# Mutating a minibinder against a four-helix bundle protein

The target was a four-helix bundle protein from the Bacteroidota/Chlorobiota group.

Target sequence: MRDFKKFTVWQLSHQLVLKIYQVTKTFPKEEMFGLVSQIRRSFASISYNISEGAGRSSDKEFANFLNIALGSSNEAENQLLLAKDLEYLNQEDFEILHQELVIVKKQLVAFRNTLTK

Starting binder: SRRERRQRRLDRLERAMDRAGTRYYLVMARALRAGGETELTVAALQENFTPEVRRAFDAFPRAMRRFFRAERE

This is the structural model for those sequences.
Amino acid sequence: MRDFKKFTVWQLSHQLVLKIYQVTKTFPKEEMFGLVSQIRRSFASISYNISEGAGRSSDKEFANFLNIALGSSNEAENQLLLAKDLEYLNQEDFEILHQELVIVKKQLVAFRNTLTK
Amino acid sequence: SRRERRQRRLDRLERAMDRAGTRYYLVMARALRAGGETELTVAALQENFTPEVRRAFDAFPRAMRRFFRAERE
């Protein structure tokens, strides 16, 4: 059984989830059931699908979960851009979160490719 | 209706996930601050994994699992 906690991609995605909970605390109250819930869900989905896939016995199944995680990472990127354009995130916070998300996306692709050859 | 009952269940599970995630962030932030850490990094997390942090960490993935599995149904 794979220990997902040792995967760098999971560690970075987990770190990002915590940072998202931190920064969204200051978003407008009217967004709590809109953008806040959506962005928290998309970032949580990344780490969840990495861990769920790691519990599967086949590389094909694992790769399928990494595809889902990658889709969630694209949704998360769109939501970060929106939060920046709506001025809920300042430029510095956006750049840090976005850069880290791009690293996670690249690692998801690379990891998936090792499973599908 | 069945669709409405399913949506209410999904809403409850999503709120539970959000509460668990919020609690985990707050517990972790407190532990990191007490340990002298200022950033949410994996190294800092590993170094400050107190029993309280572990309990919150265990609860958050469980809440995620319940929500995401239900959403898939």

All structures and binding effects described here were predicted by a model, and none was measured experimentally.

## Y25E

Y25, on the binder's first helix, packed against target Y21, Q22 and K25. The calculation strongly disfavored glutamate there. E25 still reached Y21 and Q22 and formed a salt bridge with K25, but an exposed charge pair was probably poor compensation for a broad aromatic surface. The starting design remained the template.

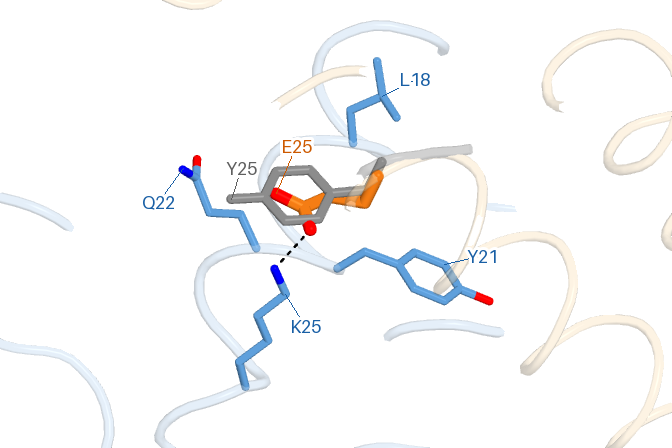
Y25E near target L18, Y21, Q22 and K25, with the old side chain gray, the new one orange and target residues blue. The close-ups each come from a single predicted structure, whose polar contacts are dashed; a bond that most other predictions lack is treated as absent in the text.

## G21Y

Binder G21, also on helix 1, only grazed target Y21. With tyrosine in its place, predicted affinity decreased sharply. The model could not place this candidate with confidence, so the cause was uncertain, though a bulky ring may not fit where glycine allowed a close approach.

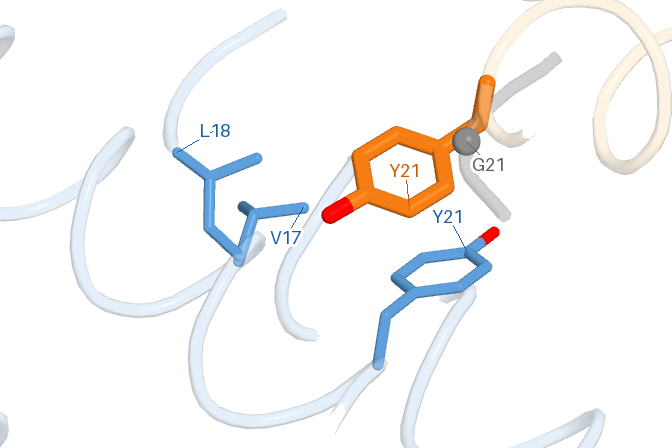
G21Y with target V17, L18 and Y21.

## E14F

On helix 1, binder E14 formed a salt bridge with target R41. Phenylalanine increased predicted affinity, and this candidate became the template. F14 packed against target S37 and R41, while binder V42 and L45 gained packing with target Q15. An aromatic ring can lie along an arginine side chain, which may have helped here.

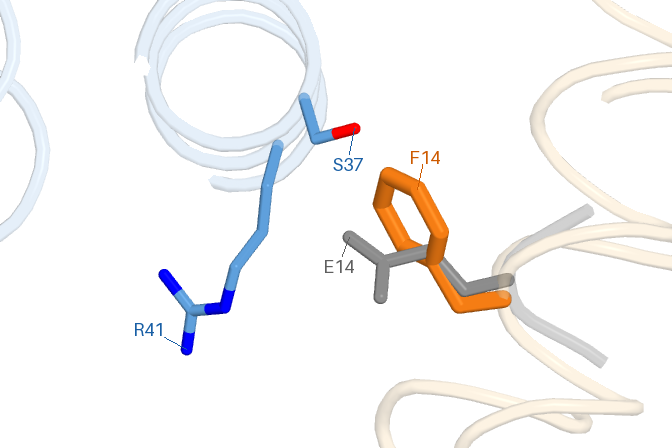
E14F with target S37 and R41.

## Y24A

Binder Y24, on helix 1, hydrogen-bonded to target H14 and packed against H14 and L18. Alanine was disfavored by the calculation. A24 merely brushed L18, and although binder F60 picked up both target residues, packing loosened at binder Y25, L40 and V42. The tyrosine likely supported its neighbors as well as making its own contacts.

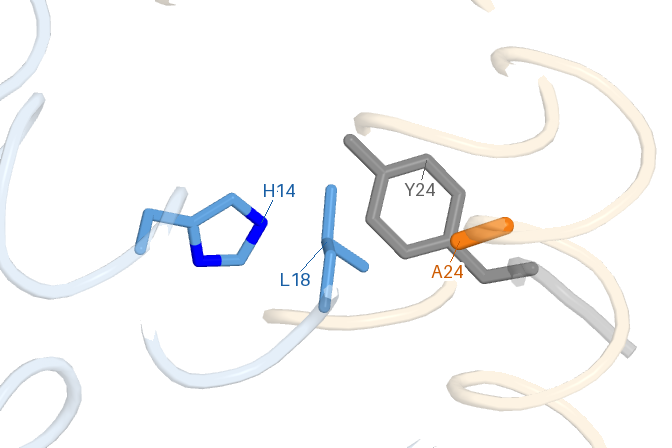
Y24A with target H14 and L18.

## F57L and M64Q

On binder helix 3, F57 rested against target W10 and H14, and M64 against A44 and Y48. Mutating both brought a large decrease in predicted affinity. L57 retained only a faint contact with H14, while Q64 traded packing for hydrogen bonds to target S47 and the A44 backbone. Lost nonpolar contact was a plausible cause, but the two effects could not be separated.

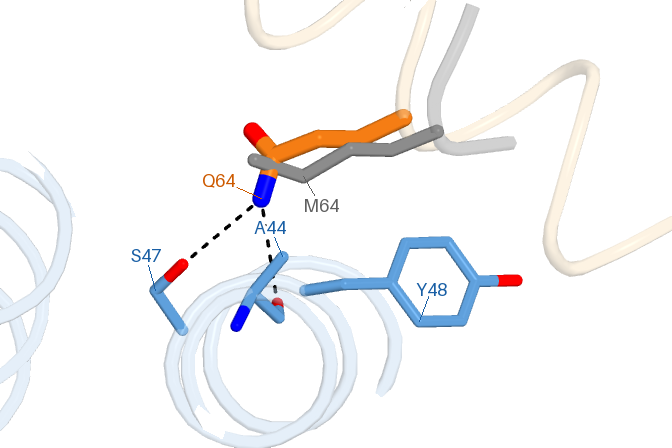
M64Q with target A44, S47 and Y48.

## F60H and E71G

Binder F60 packed against target V17, and E71, farther along helix 3, formed a salt bridge with target R41. The calculation heavily disfavored this pair of mutations and gave no reliable binding geometry. Histidine is more polar than phenylalanine, and glycine removes the charge and tends to weaken helices, so either could have contributed.

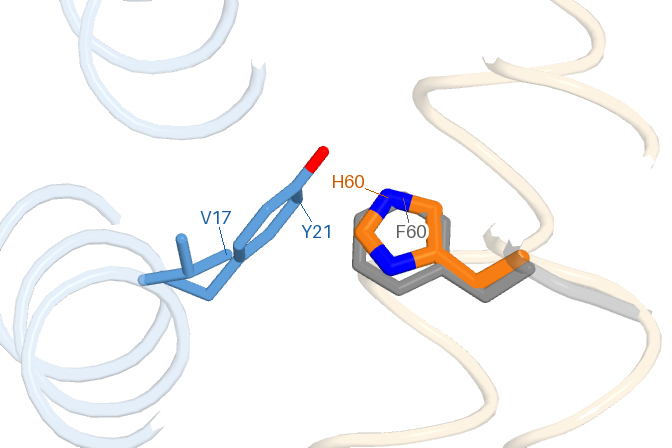
F60H with target V17 and Y21.

## L45I

L45, on binder helix 2, lay against target Q15 and L18. Isoleucine was favored by the calculation and joined E14F in the template. I45 touched the same two residues, so the contacts did not explain the gain, though its different branching may have fitted better.

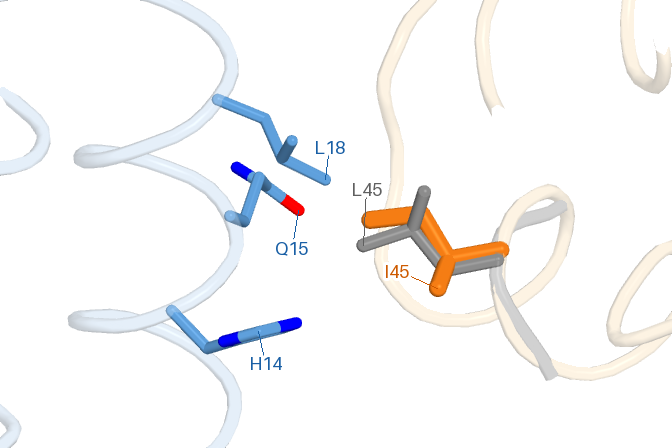
L45I with target H14, Q15 and L18.

## M64Q and F67Y

This candidate changed two helix 3 residues of the binder: M64, which packed on target A44 and Y48, and F67, which packed on R41. Predicted affinity decreased steeply. Q64 hydrogen-bonded to S47 and the A44 backbone and still touched Y48, while Y67 added a hydrogen bond to its packing on R41. Polar groups must shed water to enter an interface, and the new bonds may not have repaid that cost.

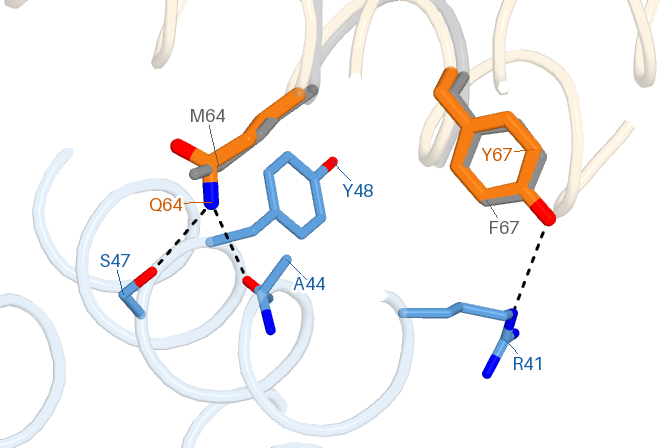
M64Q and F67Y with target R41, A44, S47 and Y48.

## F67E

Binder F67, lying against target R41, was next changed to glutamate. This was strongly disfavored by the calculation. Despite its complementary charge, E67 made no lasting target contact. The binder shifted, and its T22, F60 and F68 lost packing with target Y21, V17 and A44, respectively. The ring had probably helped seat the binder.

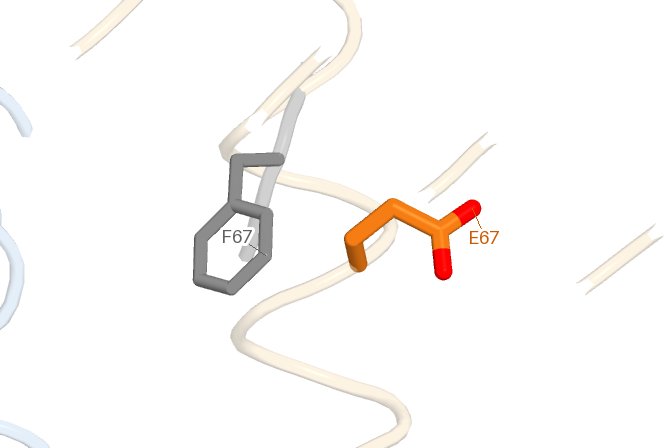
F67E, with the template binder overlaid on the candidate's pose.

## F67Y

Here tyrosine alone replaced the binder's F67, the ring against target R41. Predicted affinity was essentially unchanged, and the template was retained. Y67 packed on R41 as before, suggesting that either ring served. This pointed to M64Q as the main liability in the M64Q/F67Y candidate.

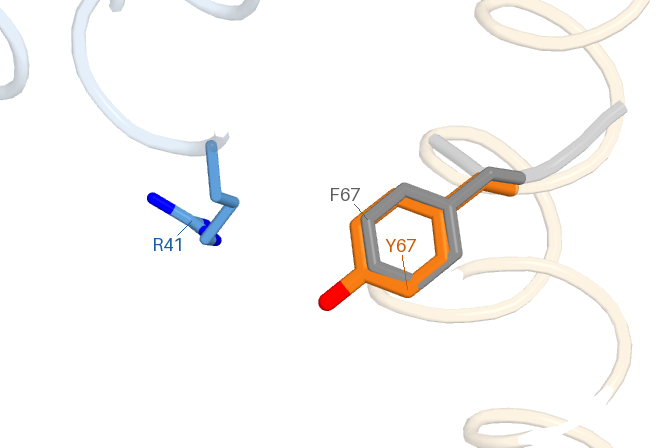
F67Y with target R41.

## R15A

Binder R15, on helix 1, had no persistent contact with the target. The calculation was indifferent to alanine, and the mutation was not kept. A15 made no steady contact either, as expected for a position outside the interface.

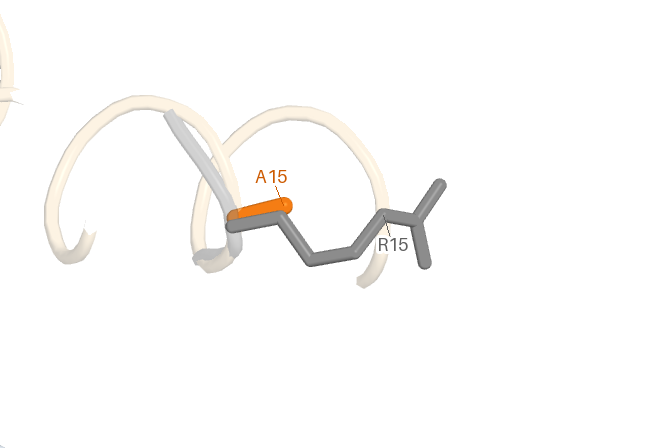
R15A, with no target residue close enough to show.

## A43P and P61A

Neither A43 on binder helix 2 nor P61 on helix 3 touched the target consistently. Mutating them together increased predicted affinity, and both changes entered the template. The new residues also made no steady contact, but binder R69 no longer sat close to the like-charged target R56. Moving a proline may have adjusted the helices, although neither mutation could be credited alone.

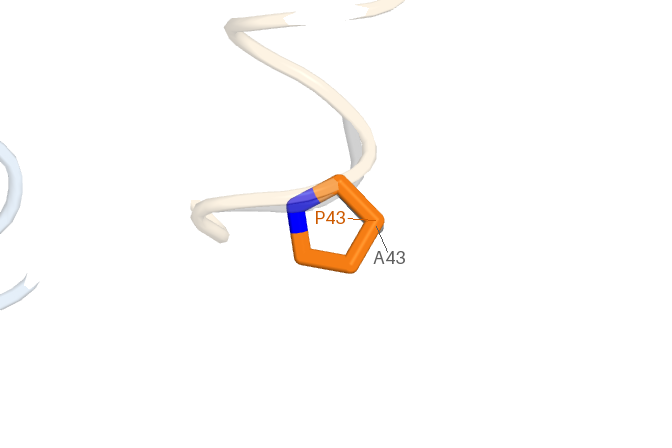
A43P, with no target residue close enough to show.

## Y25W and V42H

Binder Y25 covered target L18, Y21, Q22 and K25, while V42 on helix 2 packed against Q11, L12 and Q15 and made a backbone hydrogen bond to Q15. The double mutation left predicted affinity about level and was not adopted. W25 preserved the tyrosine's contacts, consistent with a preference for a large ring. H42 kept the Q11 packing and the backbone bond, which did not require a particular side chain.

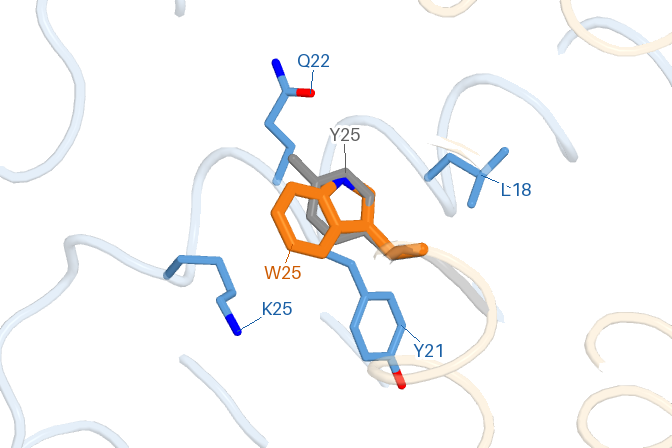
Y25W with target L18, Y21, Q22 and K25.

## F68H

F68, on binder helix 3, nestled among target R41, A44, S45 and Y48. Histidine decreased predicted affinity. H68 reached only S45 and Y48, so the smaller, more polar ring probably filled the site less well.

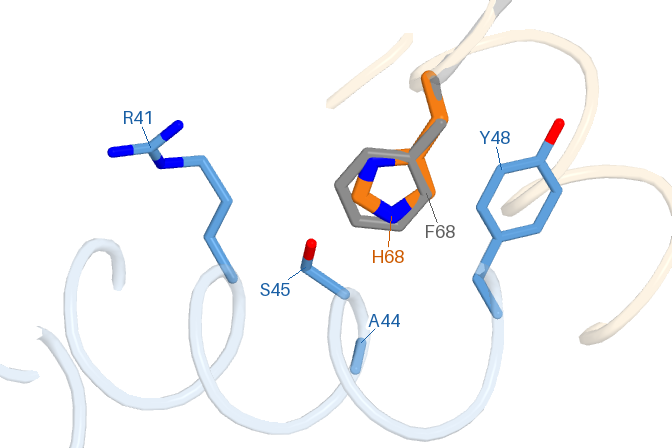
F68H with target R41, A44, S45 and Y48.

## D18M

Binder D18, on helix 1, made a salt bridge with target R40 and a hydrogen bond to target Y21. Methionine was neither favored nor disfavored by the calculation, so D18 stayed. M18 packed against R40, perhaps offsetting the lost polar contacts.

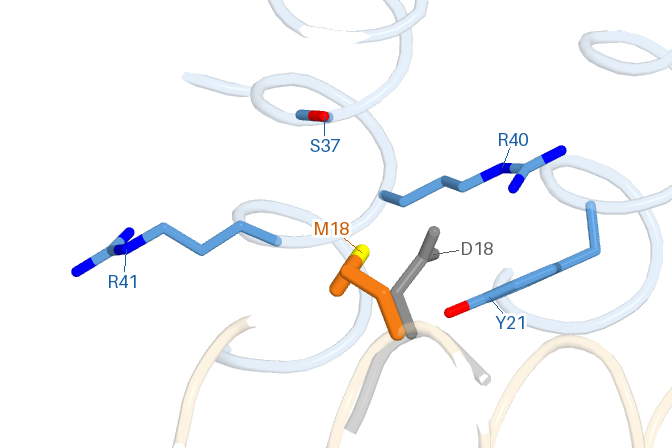
D18M with target Y21, S37, R40 and R41.

## F14E

This mutation restored the original glutamate in place of binder F14, which packed against target S37 and R41. Predicted affinity hardly moved, and the template kept F14. E14 now hydrogen-bonded to S37, while binder D18 lost its bond to target Y21. The earlier advantage of phenylalanine therefore seemed either dependent on the rest of the design or less secure than it first appeared.

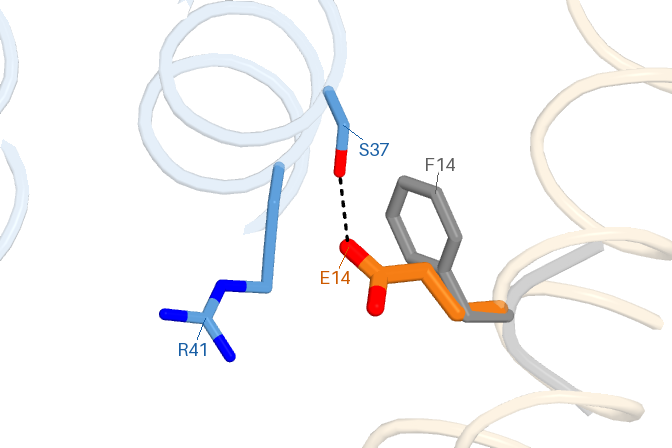
F14E with target S37 and R41.

## L40A and M64L

L40, in a binder loop, packed against target L18, K19 and Q22, and M64 on helix 3 against A44 and Y48. Together, the mutations caused a large decrease in predicted affinity. A40 reached only L18, and L64 scarcely met A44 and Y48. Both shorter side chains gave up packing, the likely cause, but their shares were unknown.

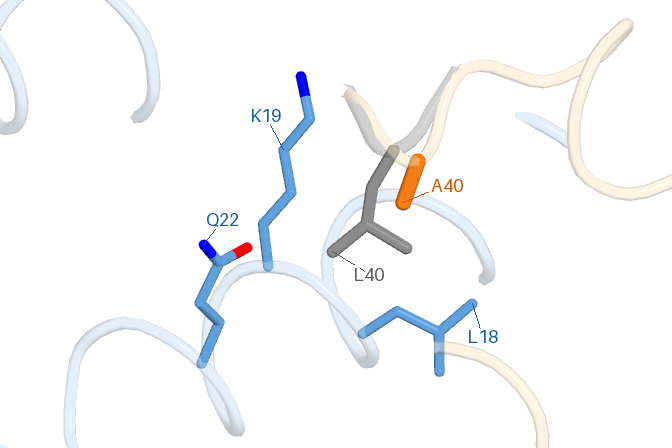
L40A with target L18, K19 and Q22.

## The resulting design

The best design carried E14F, L45I, A43P and P61A. The calculation favored it over the start by a wide margin and modelled its interface with confidence.

Final binder: SRRERRQRRLDRLFRAMDRAGTRYYLVMARALRAGGETELTVPAIQENFTPEVRRAFDAFARAMRRFFRAERE

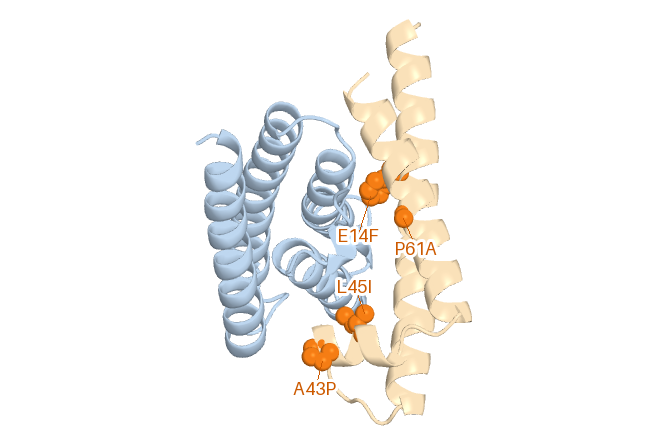
The whole final complex, with the target pale blue, the binder pale orange and side chains that differ from the start as orange spheres.

## What this target wants from a binder

The predictions favored broad aromatic and nonpolar packing, even against charged target residues. Around target H14, L18, Y21, Q22 and K25, they favored tyrosine at binder position 24 and a large ring at 25, with isoleucine at 45 against target Q15 and L18. Around target R41, A44, S45 and Y48, they favored methionine over glutamine at binder position 64, phenylalanine or tyrosine at 67, and phenylalanine at 68.

Binder L40, F57, F60 and E71 also contacted the target and appeared worth keeping, although each was changed only alongside another residue. Binder positions 14 and 18 accepted either acidic or nonpolar side chains, and the P43/A61 pair was favored without touching the target.

The predictions argued against a bulky residue at binder position 21, against shrinking the side chains at 24 and 68, and against trading the rings at 25 or 67 for glutamate, even beside a positive charge on the target.